Nanobody design against a Ferruginivarius sediminum DUF6898 protein

The target is the DUF6898 domain-containing protein from Ferruginivarius sediminum: MREDRVIIEFLPQGRFVKVSAMDPQTLTEVTIVGDAARGEEQLKRAALNKLRYVLERDGGGRGPARGSGGGK

The starting binder is a nanobody, numbered sequentially along its chain: QVQLVETGGGLVQPGGSLKLSCAASGSISSLKYMGWYRQAPGKQRELVATMYLDGSILSEDSVKGRFTISRDNAKNTVYLQMNSLKPEDTAVYYCNAMESITSKEIYWGQGTQVTVSS

Co-folded model of the target and the binder:
Amino acid sequence: MREDRVIIEFLPQGRFVKVSAMDPQTLTEVTIVGDAARGEEQLKRAALNKLRYVLERDGGGRGPARGSGGGK
Amino acid sequence: QVQLVETGGGLVQPGGSLKLSCAASGSISSLKYMGWYRQAPGKQRELVATMYLDGSILSEDSVKGRFTISRDNAKNTVYLQMNSLKPEDTAVYYCNAMESITSKEIYWGQGTQVTVSS
């Protein structure tokens, strides 16, 4: 996983924030919820760590099916 | 539902240029990410480039300087200008779009063939 290429989104929810991280190569996505007071860098690091764990456990192949197109 | 339609693929000689277009239609609220993936025979699909709604770009190192991604947000259309094409660029190029990275679906086009051969 190349951390400099991971897509990060923050969604504030009052005292908490949802942080989503996606690897654009595999399109694997994770979400964490954290205390907004912790700051963006700590929350980003947590999301990245979870994404790395998921990619390494699953072998990085949990993205879209090969050759599939369109929606459902 | 969002439908993506690619155009602009074809056969070109090494060193040549092509411009791909992908138009999104259907029930579109906002597509934060539009971009291009490619898949060569016997290889895994790989990211080529994606453009965020704010104009930020993420692209593969192997195409930097040769390929330029752009968007017309009013038309929900993404383009890929491909210059200095090489035989290793031969692949099916797929348009990709997402409303957000947590969206319910990732949208794909059916693909357009790009063939670079002498």
């Amino acid at each position: 996983m190349r951390e400099d290429r991971v897509i990060i989104e923050f969604l504030p929810q009052g005292r908490f924030v949802k942080v989503s991280a996606m690897d654009p190569q595999t399109l694997t996505e994770v979400t964490i919820v954290g205390d907004a007071a912790r700051g963006e860098e700590q929350l980003k690091r947590a999301a990245l760590n979870k994404l790395r764990y998921v990619l390494e456990r699953d072998g990085g192949g949990r993205g879209p099916a090969r050759g599939s197109g369109g929606g459902k | 539902q969002v439908q993506l339609v690619e155009t602009g693929g074809g056969l070109v000689q090494p060193g040549g240029s092509l411009k791909l277009s992908c138009a999104a239609s259907g029930s579109i609220s906002s597509l934060k990410y539009m971009g291009w993936y490619r898949q060569a025979p016997g290889k895994q699909r790989e990211l080529v480039a994606t453009m965020y709604l704010d104009g930020s770009i993420l692209s593969e190192d192997s195409v930097k300087g040769r390929f330029t991604i752009s968007r017309d947000n009013a038309k929900n259309t993404v383009y890929l200008q491909m210059n200095s094409l090489k035989p290793e660029d031969t692949a099916v190029y797929y348009c990709n779009a997402m409303e957000s990275i947590t969206s319910k679906e990732i949208y794909w086009g059916q693909g357009t063939q790009v063939t670079v051969s002498s």

All structures and shifts in binding described here are computed predictions, not experimental observations.

Step 1 makes I101T+I106V in the binder's CDR3. Ile101 lies against target Ile7, Glu9, Ser20, Ala21 and Met22, with a backbone hydrogen bond to Glu9, while Ile106 touches target Leu27. The variant is predicted to bind worse, so the starting design remains the incumbent. No reliable binding mode emerges. Both changes remove nonpolar surface, a plausible cost, but their effects cannot be separated.

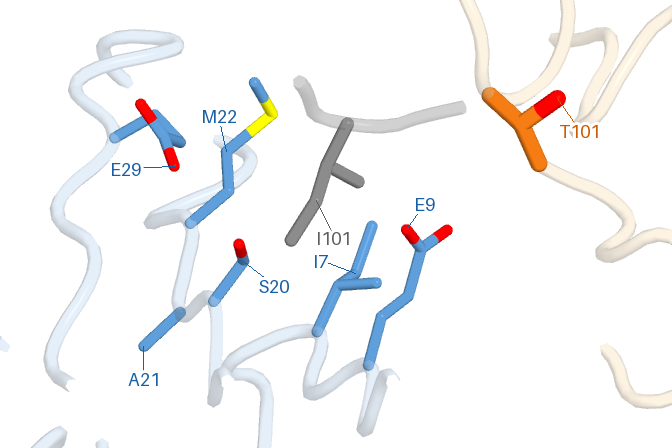
I101T on the earlier pose, with the old side chain gray, the new one orange, and target Ile7, Glu9, Ser20 and Met22 blue. Here and below, any dashes link polar atoms that lie close in one sampled model; the description keeps to bonds found in a majority of the models.

Step 2 tries K32Y in CDR1, where the lysine only grazes target Glu9. Predicted affinity is far lower, and the change is dropped. The variant cannot be placed with confidence. Losing a positive charge near the glutamate may matter, though so slight a contact does not explain so large an effect.

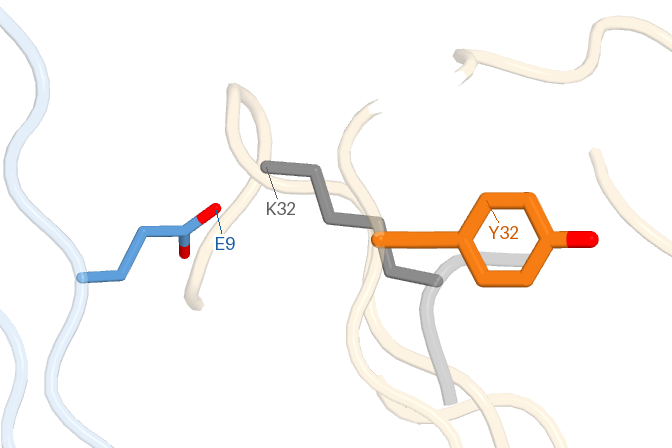
K32Y beside target Glu9.

Step 3 tests Y33F+I101K. Tyr33 in CDR1 touches target Ile7 and Glu9 and hydrogen-bonds to the latter, while Ile101 covers the patch around target Ile7 and Met22. The calculation strongly disfavors the pair, and neither change is kept. The binder's position becomes uncertain. Either the missing hydroxyl or a charge on a largely nonpolar patch could be responsible.

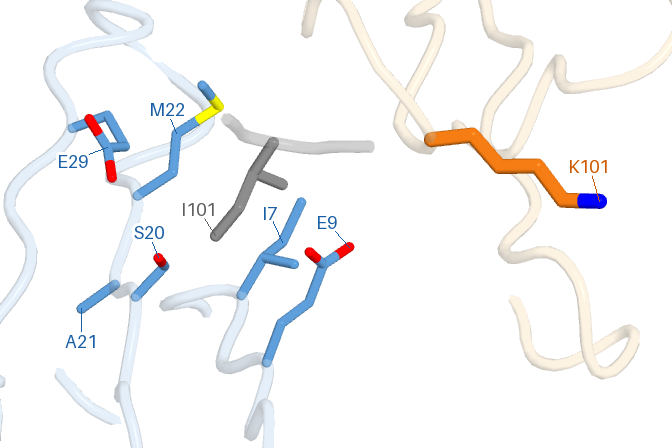
I101K on the earlier pose, with target Ile7, Glu9, Met22 and Glu29.

Step 4 makes I106A, shortening the CDR3 side chain that meets target Leu27. It is inferior by the score, and Ile106 stays. There is no dependable pose to inspect, but alanine probably cannot reach the leucine as isoleucine does.

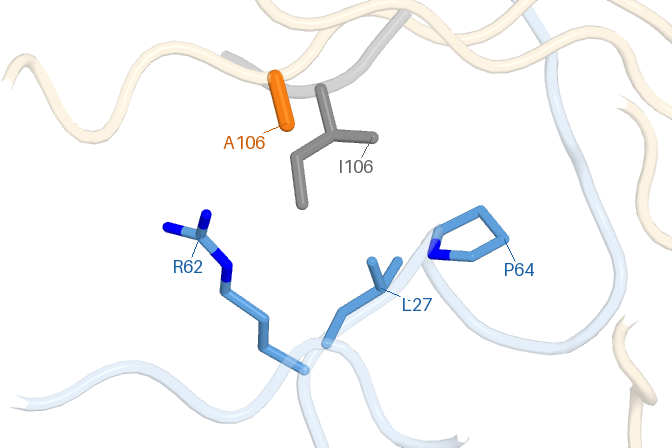
I106A with target Leu27, Arg62 and Pro64.

Step 5 introduces S100N in CDR3, where the serine lightly brushes target Glu9. Predicted affinity is about the same, and the incumbent stands. Although the pose shifts, asparagine makes equally little contact with Glu9, suggesting that either small polar residue serves.

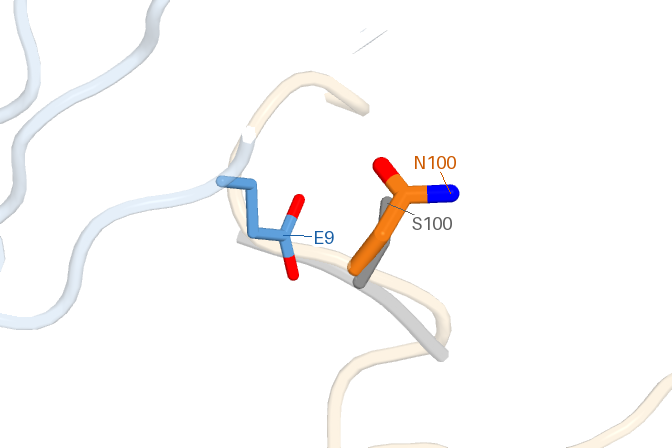
S100N beside target Glu9.

Step 6 tries I101L, at the isoleucine resting on target Ile7, Glu9 and Ser20 through Met22. The variant is predicted to bind worse and is set aside. Its placement is unreliable. Since leucine matches isoleucine in size and nonpolar character, shape seems to matter here, perhaps through branching at the beta carbon.

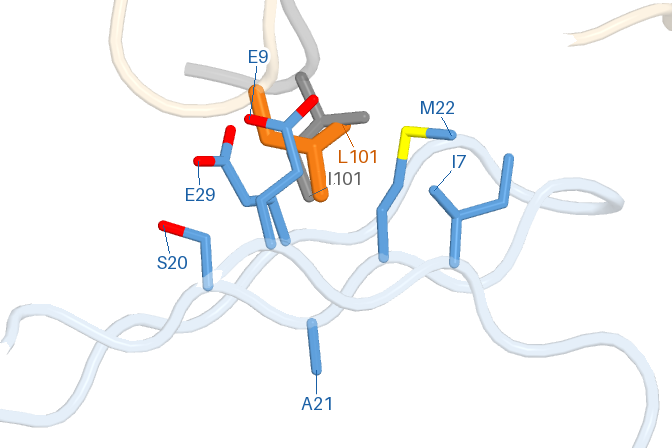
I101L among target Ile7, Glu9, Ser20, Ala21 and Met22.

Step 7 makes I101P+I106P, replacing the CDR3 residues that meet the target's Ile7 and Met22 patch and its Leu27, respectively. The pair is disfavored by the calculation, and both isoleucines remain. No clear binding mode results. Proline lacks an amide hydrogen and restricts the backbone, which could disturb the bond to target Glu9, but neither change is tested alone.

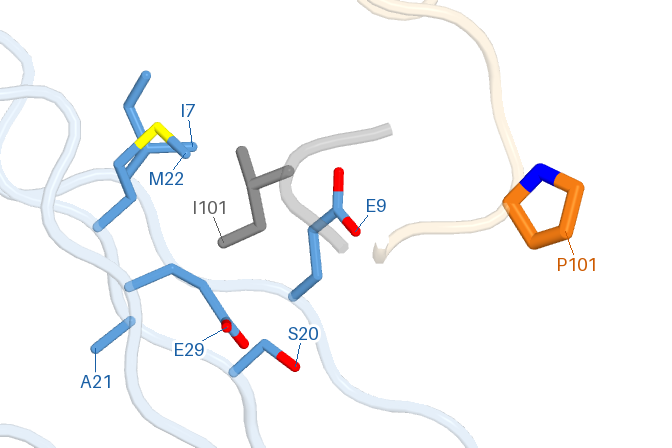
I101P on the earlier pose, with target Ile7, Glu9, Ser20 and Met22.

Step 8 tests S59R in CDR2, where the serine's backbone hydrogen-bonds to target Arg5. The two designs are about level by the score, so Ser59 is retained. Arginine makes the same bond, and the side chain probably matters little to this main-chain contact.

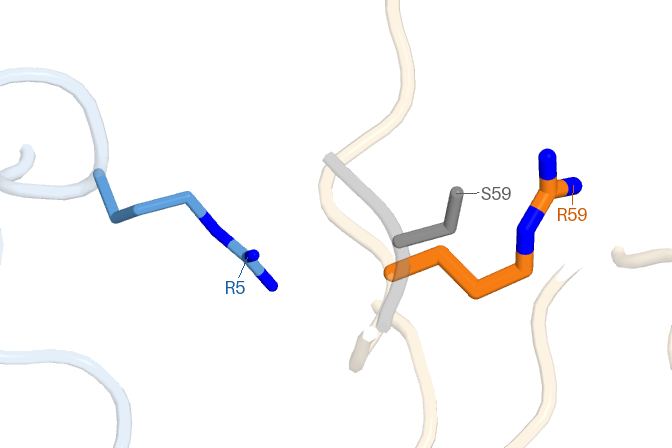
S59R beside target Arg5.

Step 9 makes Y33L, replacing the CDR1 tyrosine that touches target Ile7 and hydrogen-bonds to Glu9. Predicted affinity is higher, and the variant becomes the incumbent. The pose shifts, with Leu33 against target Ile7 and Pro24. Binder Lys32 now rests on target Glu9, and binder Tyr52 bonds to the backbone of target Arg5. Framework Leu47 trades its contact with target Pro24 and its hydrogen bond to Gln25 for packing against Gln25, and binder Glu60 loses its salt bridge to target Arg5. The smaller side chain may let the whole binder settle more favorably.

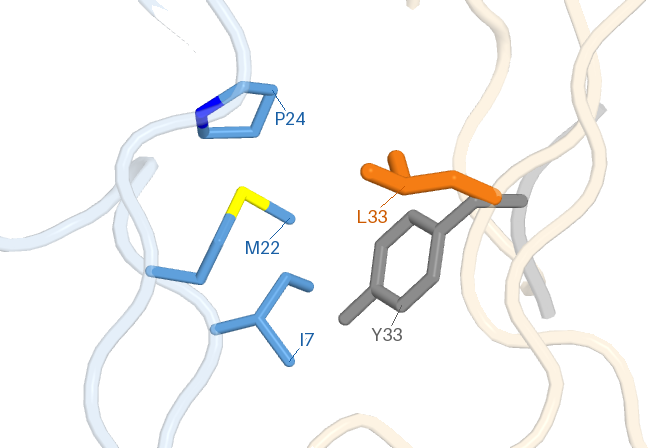
Y33L with target Ile7, Met22 and Pro24, the old binder overlaid on the new pose.

Step 10 tries T102I in CDR3. The threonine hydrogen-bonds to target Glu9 and Ser20, also bonds to Glu9 through its backbone, and touches Leu11 and Lys18. The variant is superior by the score and takes over as incumbent. Ile102 keeps the backbone bond and lies against all four target residues. Nonpolar packing there appears to be worth more than the hydroxyl's bonds.

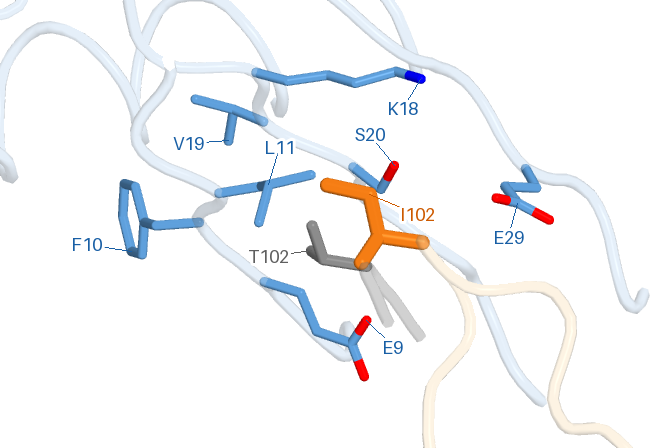
T102I with target Glu9, Leu11, Lys18 and Ser20.

Step 11 tests L33A+M98L. Leu33 contacts target Ile7 and Pro24, and Met98 in CDR3 contacts target Met22. The calculation favors the pair, and both changes are carried forward. Ala33 scarcely reaches target Ile7, whereas Leu98 covers both Ile7 and Met22. The alanine may make room for the branched leucine, but neither change can be credited alone.

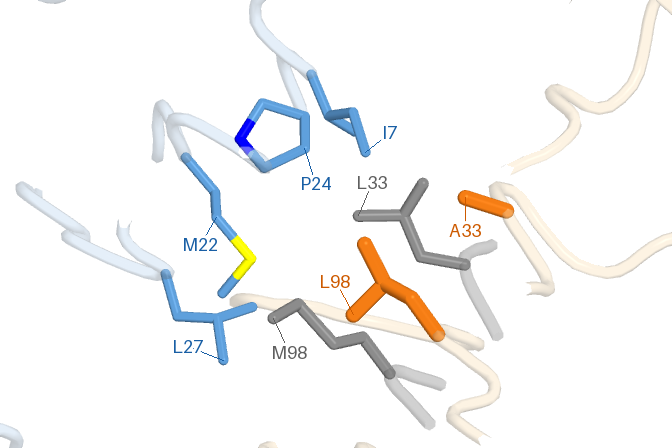
L33A+M98L with target Ile7, Met22, Pro24 and Leu27.

Step 12 makes I106L, at a residue that in this incumbent only skims target Met22. Predicted affinity is essentially unchanged, and Ile106 is kept. Leucine finds no lasting target contact, so the position seems to have become peripheral.

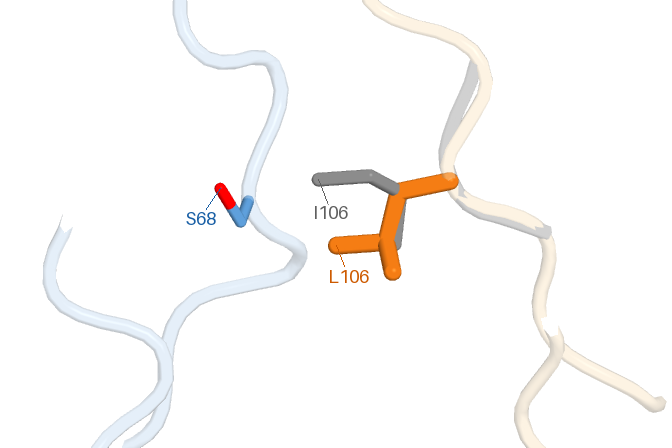
I106L with target Ser68, the old binder overlaid on the new pose.

Step 13 introduces I57Y in CDR2, where the isoleucine's backbone bonds to target Arg5. The variant is predicted to bind worse, leaving the incumbent in place. The bond survives and binder Ile106 gains contact with target Met22, but binder Leu58 comes away from target Pro24. The larger ring may unsettle the adjoining part of CDR2.

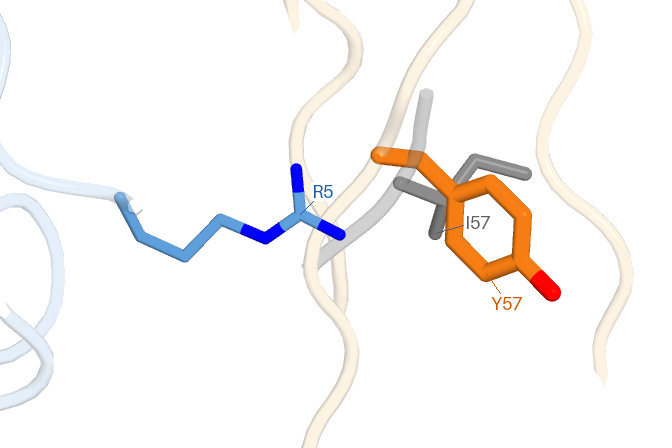
I57Y beside target Arg5.

Step 14 tries Y52D+K104G. Tyr52 in CDR2 lies against target Arg5 and Ile7 and bonds to the Arg5 backbone, while Lys104 in CDR3 forms a salt bridge with target Glu29. The pair is far inferior by the score and is discarded. No trustworthy pose is found. Removing both aromatic packing and a charge pair is the likely cause, in unknown proportions.

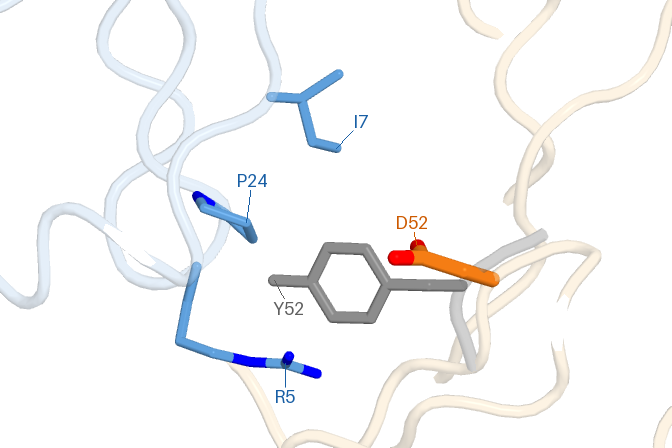
Y52D on the earlier pose, with target Arg5, Ile7 and Pro24.

Step 15 makes I57R+I102L. The backbones of Ile57 and Ile102 bond to target Arg5 and Glu9, respectively, and Ile102 also touches target Glu9, Leu11, Lys18 and Ser20. Predicted affinity is much lower, so the incumbent holds. Leu102 keeps those contacts, but Arg57 makes no stable one, and binder Leu58 loses target Pro24. Repulsion between binder Arg57 and target Arg5 is plausible, and leucine's different branching may also contribute.

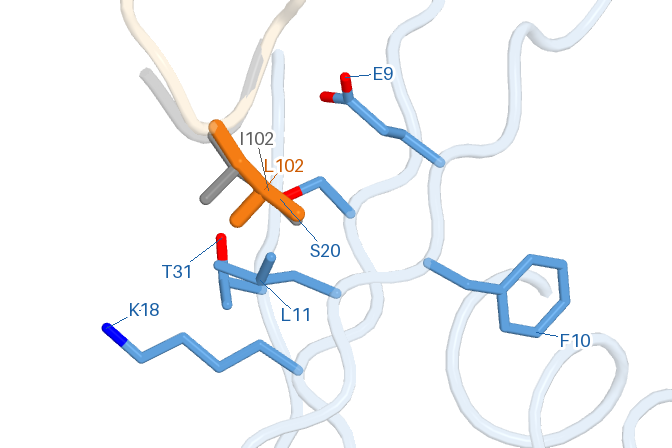
I102L with target Glu9, Leu11, Lys18 and Ser20.

Step 16 tests I102F, at the isoleucine seated among target Glu9, Leu11, Lys18 and Ser20. It is strongly disfavored by the calculation and is not adopted. Phenylalanine keeps the backbone bond and these neighbors while adding target Phe10 and Val19, and binder Leu58 gains target Arg2. The contacts do not explain the outcome, though the ring may be too bulky or the backbone may prefer a beta-branched residue.

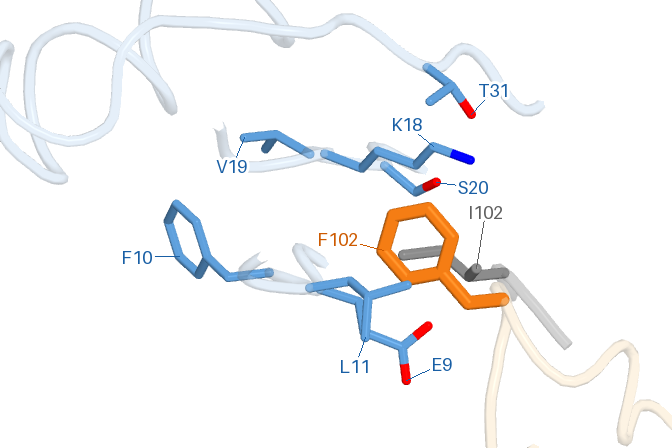
I102F with target Glu9, Phe10, Leu11, Lys18, Val19 and Ser20, the old binder overlaid on the new pose.

The best design overall comes from step 11 and carries Y33A+M98L+T102I relative to the start. It is predicted to bind far better than the starting nanobody, with a confidently modelled interface.

Final sequence: QVQLVETGGGLVQPGGSLKLSCAASGSISSLKAMGWYRQAPGKQRELVATMYLDGSILSEDSVKGRFTISRDNAKNTVYLQMNSLKPEDTAVYYCNALESIISKEIYWGQGTQVTVSS

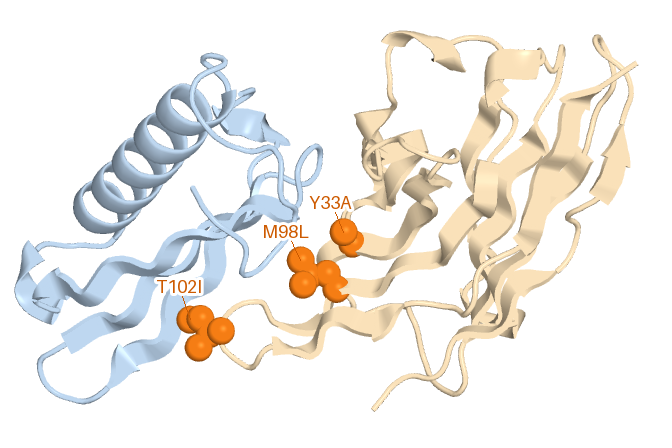
The final complex, with the target pale blue, the binder pale orange and the side chains changed by Y33A+M98L+T102I as orange spheres.

The predictions favor a binder whose CDR3 lays aliphatic side chains across the target's strands. Leu98 and Ile101 cover target Ile7 and Met22, Ile102 meets target Leu11, Lys18 and Ser20, and both isoleucines bond to target Glu9 through their backbones. Isoleucine is the best residue tried at 101 and 102. At binder position 33, leucine is preferred to tyrosine, and alanine paired with Leu98 does better still.

Around this core, the modelled interface pairs binder Lys32 and Lys104 with target Glu9 and Glu29, and binder Ser100 adds a hydrogen bond to Glu9. In CDR2, Tyr52, Ser56, Ile57 and Leu58 hold target Arg5, while framework Tyr37, Leu47 and Trp108 cover target Pro24, Gln25 and Leu27. The calculations argue against tyrosine at binder position 32 or 57, leucine at 101 and phenylalanine at 102. Less directly, paired changes warn against polar residues or proline at 101, arginine at 57, and giving up Tyr52 and Lys104 together. Side-chain shape appears to count for more than added bulk.